# Reading an acidic surface: a nanobody against a HicB-family protein

Lys58 is the odd residue out on this site. It is the only positively charged residue in a patch otherwise crowded with acids: Glu48, Asp49, Glu50, Glu52, Glu55, Asp66 and Glu69. Tyr45, Ile51, Tyr59, Ser62 and Ser70 fill the gaps. The target is a putative HicB family RNase H-like nuclease from Alteromonadales, and the sequence shown may be only one domain of it. The structures and the binding effects described here were all computed, not measured, so an experiment could disagree with any of them.

Target: MKKILFAGLFLTLFSSVSYSEESQVELKQAPKEYVLAVLKTCQEYAVEDEIEKDELAKYLLSCVNDELESEDYFPIKVLPKI

The binder is a nanobody, numbered sequentially along the chain shown. Three loops, CDR1, CDR2 and CDR3, reach the target.

Starting nanobody: QVQLVESGGGSVQAGGSLRLSCAASGYTRRLKVMGWFRQAPGKEREGVAALSILFDRTYYADSVKGRFTVSLDNAKNTVYLQMNSLKPEDTALYYCAAALRPSRFQFAEERYDYWGQGTQVTVSA

Predicted complex (target, then binder):
């Protein structure tokens, strides 16, 4: 019986709550080899999603930039060549 | 993560119109598709309309083409389904759904990552 509601209690004790928010995050330039690794993963997704040839570049750029954003990198405007 | 809340359902007579709304909240920036599904009593849920945010395209089931229009208000993170010329066969529970990736399978339920609770539409003869 796991009614361990306790983890929340611990957090509230020092919540310093916070404050939080995040108002702004400092962005960094992504290393090229990281961008290429993300692009490869996005290309695999495009195959699974059966993305049409004329939509592929926009799909890949969106997919790569979603990952870059999640890691606080600047977005790119042009996909790198493999 | 993402929450979807439908509204705007109700009862109308055949030939009438309704507009459904689906408000998205949470981390909505990665959503790429919003779709509408419906389930009539005793039937399986079926796709009705979808809007690809990424490609700015709309898709409709054959049974609703020309009568229903899906649209997006990006500023409010809200998708609409304008339903005109309603028929008793449109009676169903209508669900909003959202996906993180587009695909050619606009109405495959397993491709949608988030679902609303549904809003009832009843069309009387």
């Amino acid at each position: 019986m796991k009614k361990i509601l306790f983890a929340g209690l611990f957090l509230t004790l020092f919540s310093s709550v916070s404050y939080s928010e995040e108002s702004q995050v400092e962005l960094k330039q992504a290393p090229k080899e990281y961008v290429l690794a993300v692009l490869k993963t996005c290309q695999e997704y495009a195959v699974e999603d059966e993305i049409e040839k004329d939509e592929l570049a926009k799909y890949l750029l969106s997919c790569v930039n979603d990952e870059l954003e999640s890691e606080d990198y600047f977005p790119i405007k042009v996909l790198p060549k493999i | 993560q993402v929450q979807l809340v439908e509204s705007g359902g109700g009862s109308v007579q055949a030939g009438g119109s309704l507009r459904l709304s689906c408000a998205a909240s949470g981390y909505t920036r990665r959503l790429k598709v919003m779709g509408w599904f419906r389930q009539a009593p005793g039937k399986e849920r079926e796709g009705v309309a979808a809007l690809s945010i990424l490609f700015d395209r709309t898709y409709y089931a054959d049974s609703v083409k020309g009568r229903f229009t899906v649209s997006l208000d990006n500023a409010k993170n809200t998708v609409y389904l304008q339903m005109n010329s309603l028929k008793p066969e449109d009676t169903a529970l209508y669900y909003c759904a959202a996906a993180l990736r587009p695909s050619r399978f606009q109405f495959a339920e397993e491709r949608y990552d988030y679902w609303g609770q549904g809003t009832q539409v009843t069309v009387s003869a």

In the starting model, binder arginines and a lysine paired with the target's acids: Arg29 with Glu69, Lys32 with Asp66, Arg57 with Glu55, and Arg101 with Glu48 and Asp49. Leu54, in CDR2, sat over Lys58 and Ser62. Each round below changed the working design, meaning the best one so far.

## CDR2 over Lys58, with its neighboring loops

Round 1 combined L31I, L54F, F105M and Q106Y. Together they were predicted to improve binding, and all four were carried forward. Leu54 had touched Lys58 and Ser62, while its backbone hydrogen-bonded to Lys58. Phe54 kept all of that and added Tyr59, perhaps because its ring is larger. Met105 still rested on Glu50, as Phe105 had, and positions 31 and 106 made no steady contact before or after. Elsewhere, binder Phe55 gained Ile51, and Arg104 exchanged its salt bridge with Glu50 for one with Glu55. The round does not show which mutation mattered.

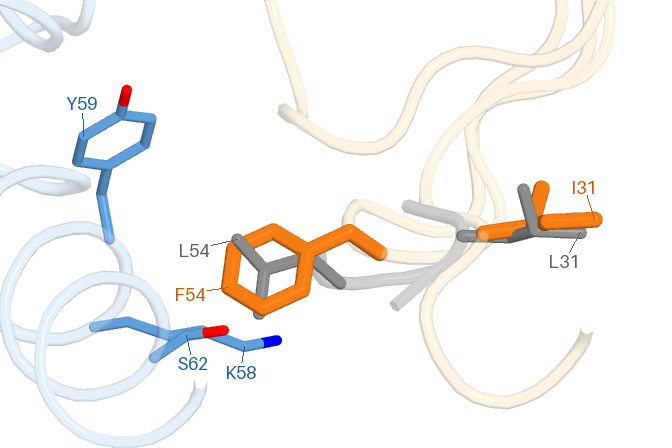
Close-up of L54F and L31I near target residues Lys58, Tyr59 and Ser62, with the old side chains in gray, the new ones in orange and the target in blue. Each close-up shows one of several predicted models, with close polar atoms joined by dashes; the discussion ignores those that don't recur across predictions.

Round 2 combined T28F, R29M, F54Y and S103N. The set was expected to hurt badly, so the working design stayed as it was. The model found no trustworthy placement for the variant, so its new contacts cannot be read. At stake were the Arg29 salt bridge with Glu69, Phe54's contacts and Ser103's contact with Asp49. Losing a positive charge opposite Glu69 may have contributed, but the four changes cannot be separated.

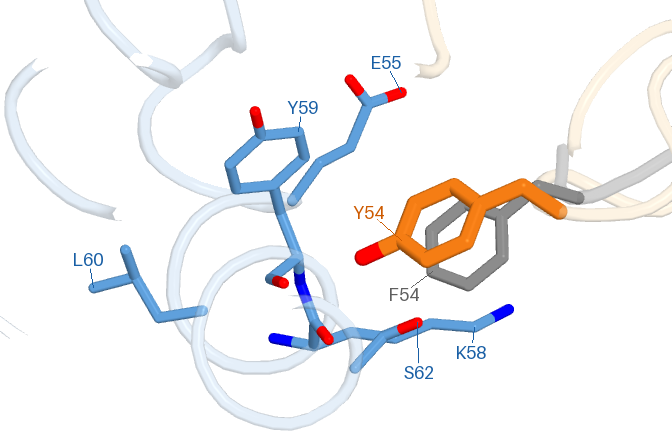
Close-up of F54Y with target residues Glu55, Lys58, Tyr59, Leu60 and Ser62.

Round 3 combined G26I, R29Y, S103A and R104W. The predicted effect was strongly negative, and nothing was kept. Again there was no reliable pose. In the working design, Arg104 held salt bridges with Glu52 and Glu55 and paired backbone to backbone with Asp49. Tryptophan is bulky and uncharged, a doubtful replacement among acids, though the other three mutations may share the blame.

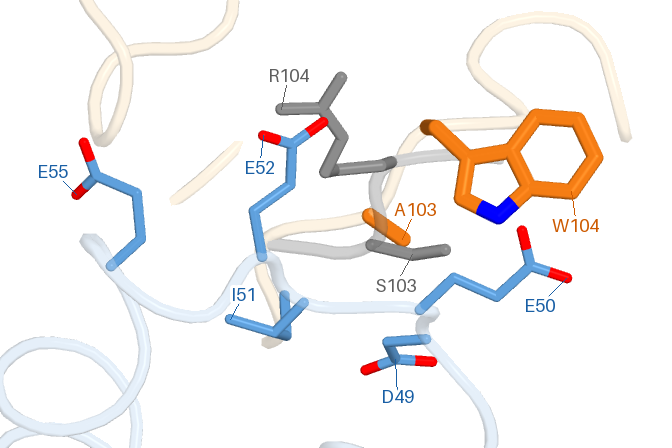
Close-up of R104W and S103A with target residues Asp49, Glu50, Ile51, Glu52 and Glu55.

## The Glu55 and Asp66 edges

Round 4 combined Y27H, R30L, F55Q and P102R. The modelled interaction got weaker, and the working design was retained. This time the nanobody settled in a different pose. Arg30 had packed against Asp66 and hydrogen-bonded to its backbone; Leu30 made no steady contact. Phe55 had covered Ile51 and Glu55, whereas Gln55 only grazed Asp66. Arg102 gave up proline's contact with Tyr59 for a salt bridge with Asp66. One new charge pair apparently did not repay the contacts lost.

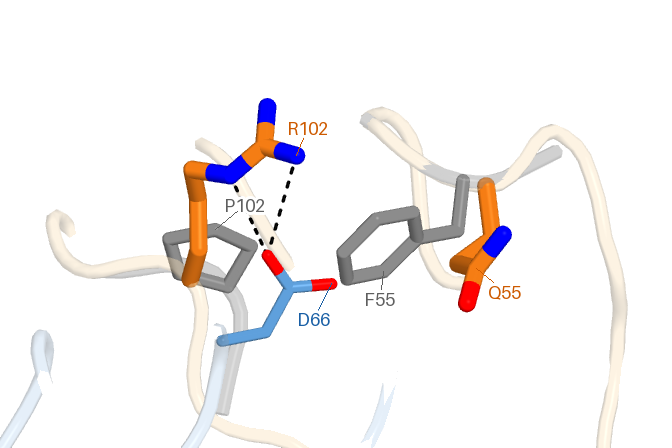
Close-up of P102R and F55Q near target residue Asp66, with the old binder laid onto the new pose.

Round 5 tested F55H alone. It was expected to hurt badly, and Phe55 stayed. Phe55 lay against Ile51 and Glu55, but the histidine variant had no dependable pose to compare. Histidine is also aromatic, yet smaller and more polar, which may suit the contact with Ile51 less well.

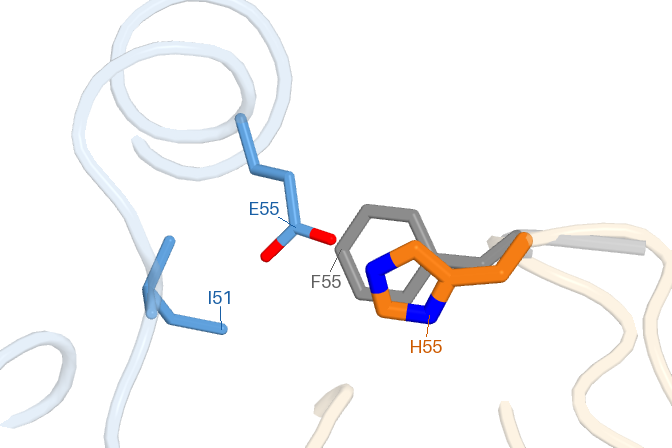
Close-up of F55H with target residues Ile51 and Glu55, the variant laid onto the earlier design's pose.

## Position 54 on its own and in company

Round 6 tested F54Y alone. Predicted binding was severely impaired, so Phe54 remained. The mutation adds only a hydroxyl to a ring that touched Lys58, Tyr59 and Ser62, yet the model no longer placed the nanobody with confidence. That polar group may be unwelcome in this packed spot, although the contacts cannot confirm it.

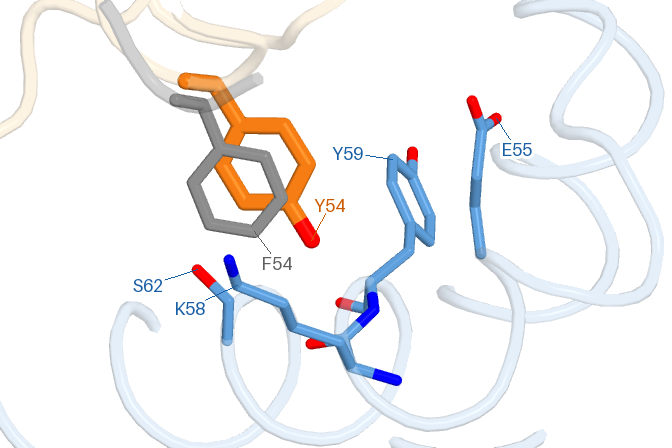
Close-up of F54Y with target residues Glu55, Lys58, Tyr59 and Ser62.

Round 7 combined R30S, F54L, S103G and M105N. The predicted effect was strongly negative, and none of the four was adopted. No pose was reliable enough to show new contacts. The set removed Arg30's charge beside Asp66, Phe54's ring, the Ser103 side chain next to Asp49 and Met105's cover over Glu50. Less side-chain contact overall is a reasonable suspicion, but no single culprit can be named.

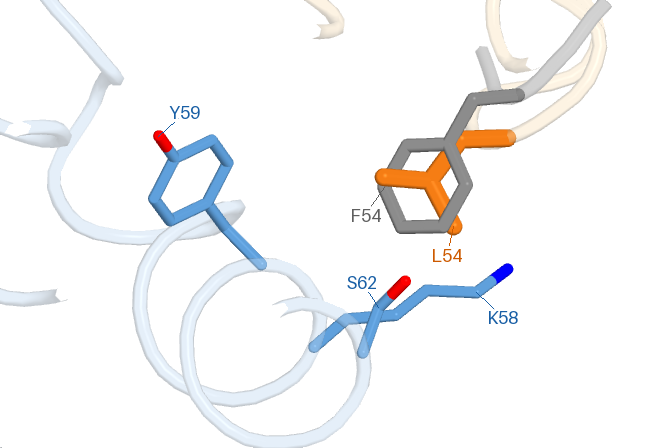
Close-up of F54L with target residues Lys58, Tyr59 and Ser62.

Round 8 combined F54D, S103G, M105N and R111N. The modelled interaction got much weaker, leaving the working design in place. Asp54 could in principle pair with Lys58, but no confident pose showed it doing so. Meanwhile R111N removed a side chain that had formed a salt bridge with Asp49 and a hydrogen bond to the backbone of Glu48. Exchanging a positive charge for a neutral group there may have hurt, alongside the other changes.

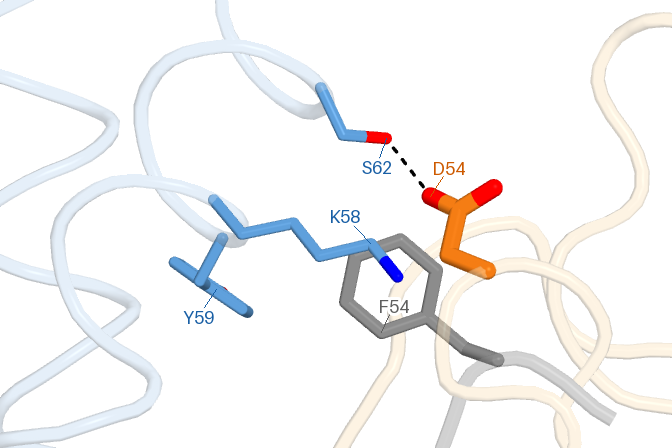
Close-up of F54D with target residues Lys58, Tyr59 and Ser62.

Round 9 combined K32R, V33A, S52N and F54L. Together they were expected to hurt badly, and the working design did not change. Lys32 had a salt bridge with Asp66, and arginine would keep the charge; Val33 and Ser52 had no steady target contact. The loss of Phe54's aromatic ring is therefore a plausible contributor, but without a trustworthy pose it remains unproven.

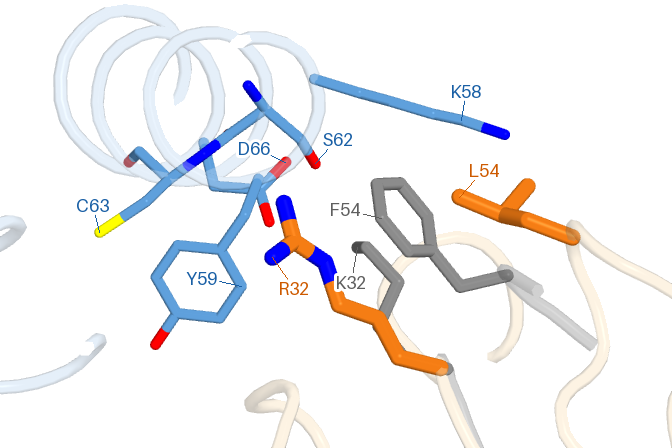
Close-up of F54L and K32R with target residues Lys58, Tyr59, Ser62, Cys63 and Asp66, the variant laid onto the earlier design's pose.

## CDR3 against Asp49 and the acidic loop

Round 10 tested S103G alone. It was predicted to impair binding greatly, so Ser103 stayed. Ser103 had rested against Asp49, and glycine has no side chain to do the same. Its added backbone flexibility may also matter, but the model offered no firm pose to judge by.

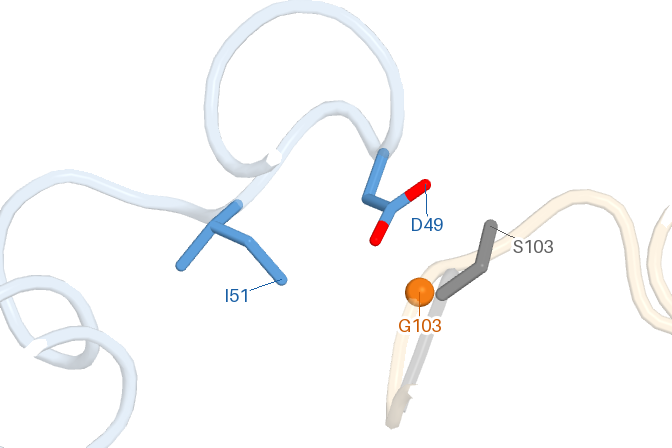
Close-up of S103G with target residues Asp49 and Ile51.

Round 11 tested S103T alone. It was expected to help, and Thr103 joined the working design. Threonine kept the contact with Asp49 and added a hydrogen bond to it. Nearby, Arg104 now also packed against Glu50, and Met105 against Asp49. Threonine keeps serine's hydroxyl and adds a methyl group, so a slightly fuller fit may explain the gain.

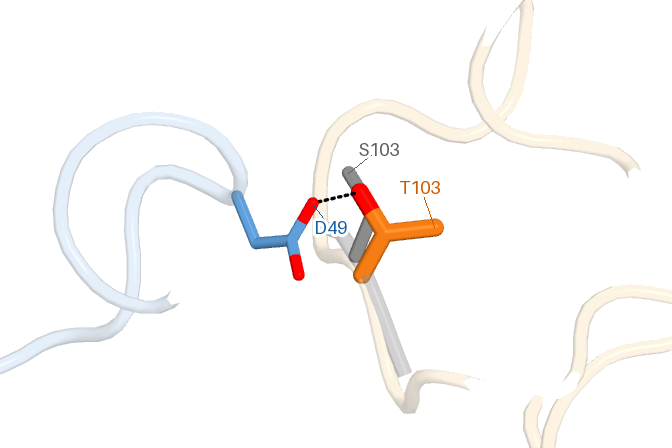
Close-up of S103T with target residue Asp49.

Round 12 tested R104N alone. The modelled interaction got stronger, and Asn104 was carried forward. Arg104 had formed salt bridges with Glu52 and Glu55 and packed against Glu50, Ile51 and Glu55. Asn104 gave these up, kept the backbone pairing with Asp49, and hydrogen-bonded to the backbone of Glu50 and to Glu55. A short, polar side chain may simply fit better here, although the contacts alone would not have foretold it.

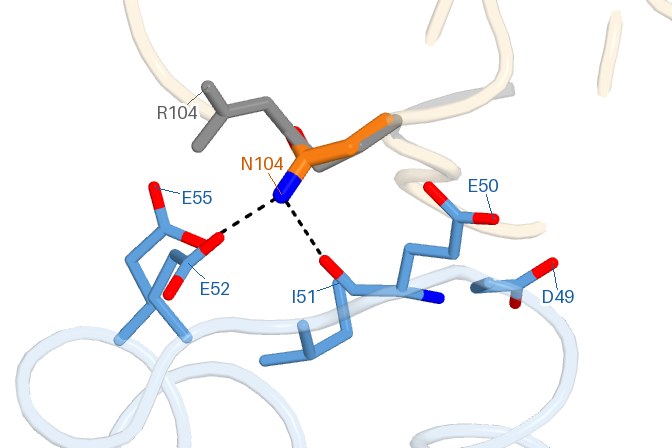
Close-up of R104N with target residues Asp49, Glu50, Ile51, Glu52 and Glu55.

## Both loops revisited

Round 13 tested F54I alone. The predicted effect was strongly negative, and Phe54 was retained. Here the pose could be read: Ile54 kept its backbone hydrogen bond and its packing on Lys58 but lost Tyr59 and Ser62. Farther away, Arg30 lost its salt bridge with Glu69, Thr103 its hydrogen bond with Asp49, and Arg111 its packing on Glu48, while Tyr27 gained a hydrogen bond with Glu69. Isoleucine's smaller, non-aromatic side chain probably covers less of the site.

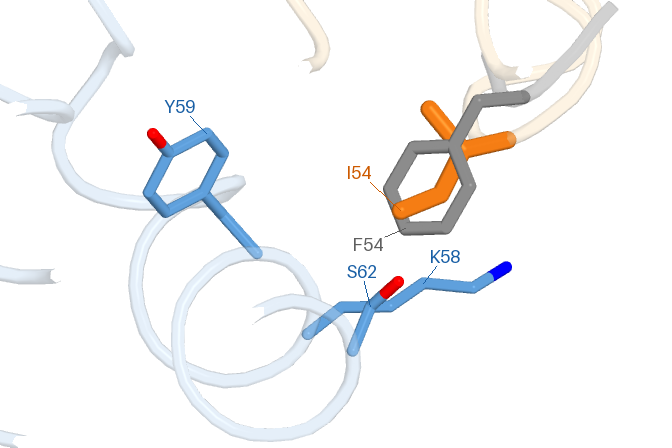
Close-up of F54I with target residues Lys58, Tyr59 and Ser62.

Round 14 combined R30S, F54L, T103S and N104R. The set was expected to hurt badly, and the working design stood. Ser30 made no steady contact where Arg30 had engaged Asp66 and Glu69. Leu54 lost Tyr59, Ser103 lost the hydrogen bond to Asp49, and Arg104 regained a salt bridge with Glu55 in place of asparagine's hydrogen bonds. Losing Arg30's charge may be part of the answer, but the round cannot apportion the damage.

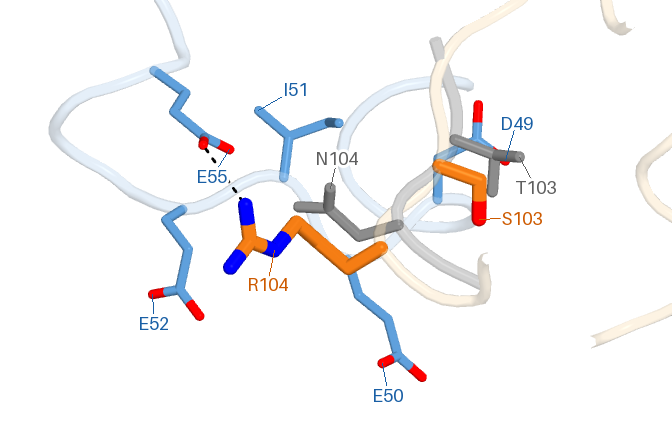
Close-up of N104R and T103S with target residues Asp49, Glu50, Ile51, Glu52 and Glu55.

Round 15 combined L100T, P102T, N104Q and R111F. Predicted binding was much impaired, so no change was kept. The working design's Pro102 covered Tyr59, Asn104 held its hydrogen bonds, and Arg111 paired with Asp49; Leu100 merely brushed Asp66. R111F removed a positive charge facing an acid, a likely but unisolated problem, and no reliable pose showed what replaced these contacts.

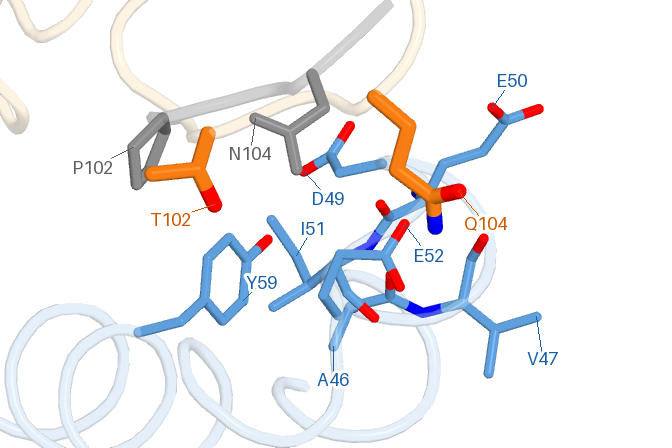
Close-up of N104Q and P102T with target residues Ala46, Val47, Asp49, Glu50, Ile51, Glu52 and Tyr59, the variant laid onto the earlier design's pose.

## The Tyr45 and Glu48 corner

Round 16 tested R101N alone. It was predicted to impair binding greatly, and Arg101 stayed. Arg101 had packed on Tyr45 and formed salt bridges with Glu48 and Asp49; Asn101 only skimmed Asp49. Arg30 also lost its salt bridge with Glu69, while Tyr27 gained a hydrogen bond there. Asparagine is shorter and uncharged, so it probably cannot replace arginine between two acids.

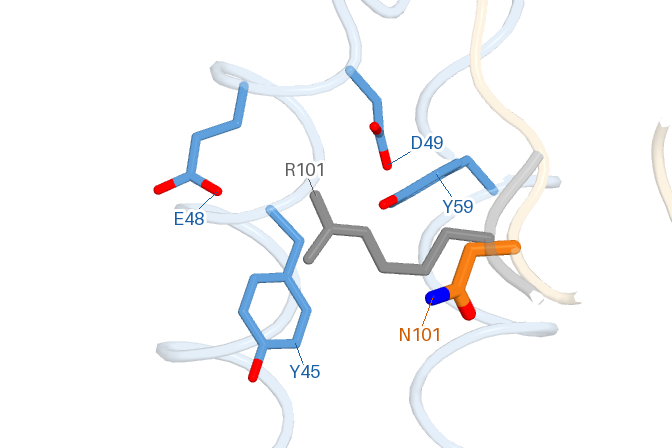
Close-up of R101N with target residues Tyr45, Glu48, Asp49 and Tyr59.

The best design overall was the one from round 12, predicted to bind far better than the start. It carries L31I, L54F, S103T, R104N, F105M and Q106Y.

Final nanobody: QVQLVESGGGSVQAGGSLRLSCAASGYTRRIKVMGWFRQAPGKEREGVAALSIFFDRTYYADSVKGRFTVSLDNAKNTVYLQMNSLKPEDTALYYCAAALRPTNMYFAEERYDYWGQGTQVTVSA

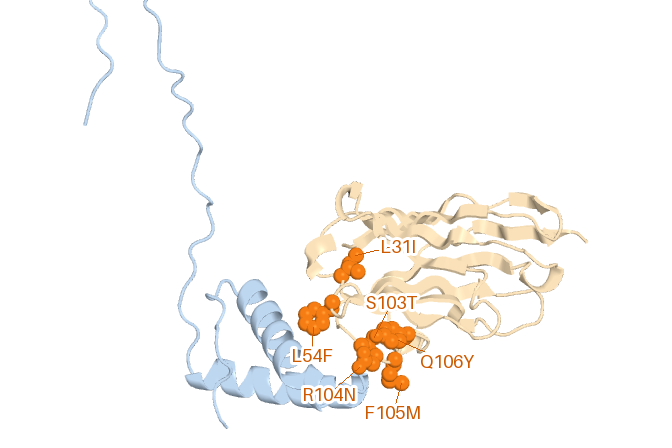
The whole final complex, with the target in pale blue, the binder in pale orange and the side chains that differ from the start as orange spheres.

## What this target wants from a binder

The predictions favor positive charge around the rim of the site, most clearly at position 101, where arginine meets Glu48 and Asp49 and asparagine alone was costly. Arg29, Arg30, Lys32 and Arg111 also face acids, but they were changed only in groups, so their individual worth is less certain. Arg57, paired with Glu55, was never tested.

At position 54, the predictions favor phenylalanine over Lys58, Tyr59 and Ser62. Tyrosine and isoleucine each failed alone in the model; leucine and aspartate fared badly only in company. At position 55, phenylalanine against Ile51 and Glu55 looks preferable to histidine, and probably to glutamine.

Close to Asp49, position 103 favors a small side chain with a hydroxyl, threonine over serine, and glycine is best avoided. Position 104 shows that more charge is not always better: asparagine was predicted to beat arginine even beside acids. Tryptophan and glutamine there appeared only in poor combinations, as did replacements for Pro102, so caution about them is sensible but unproven.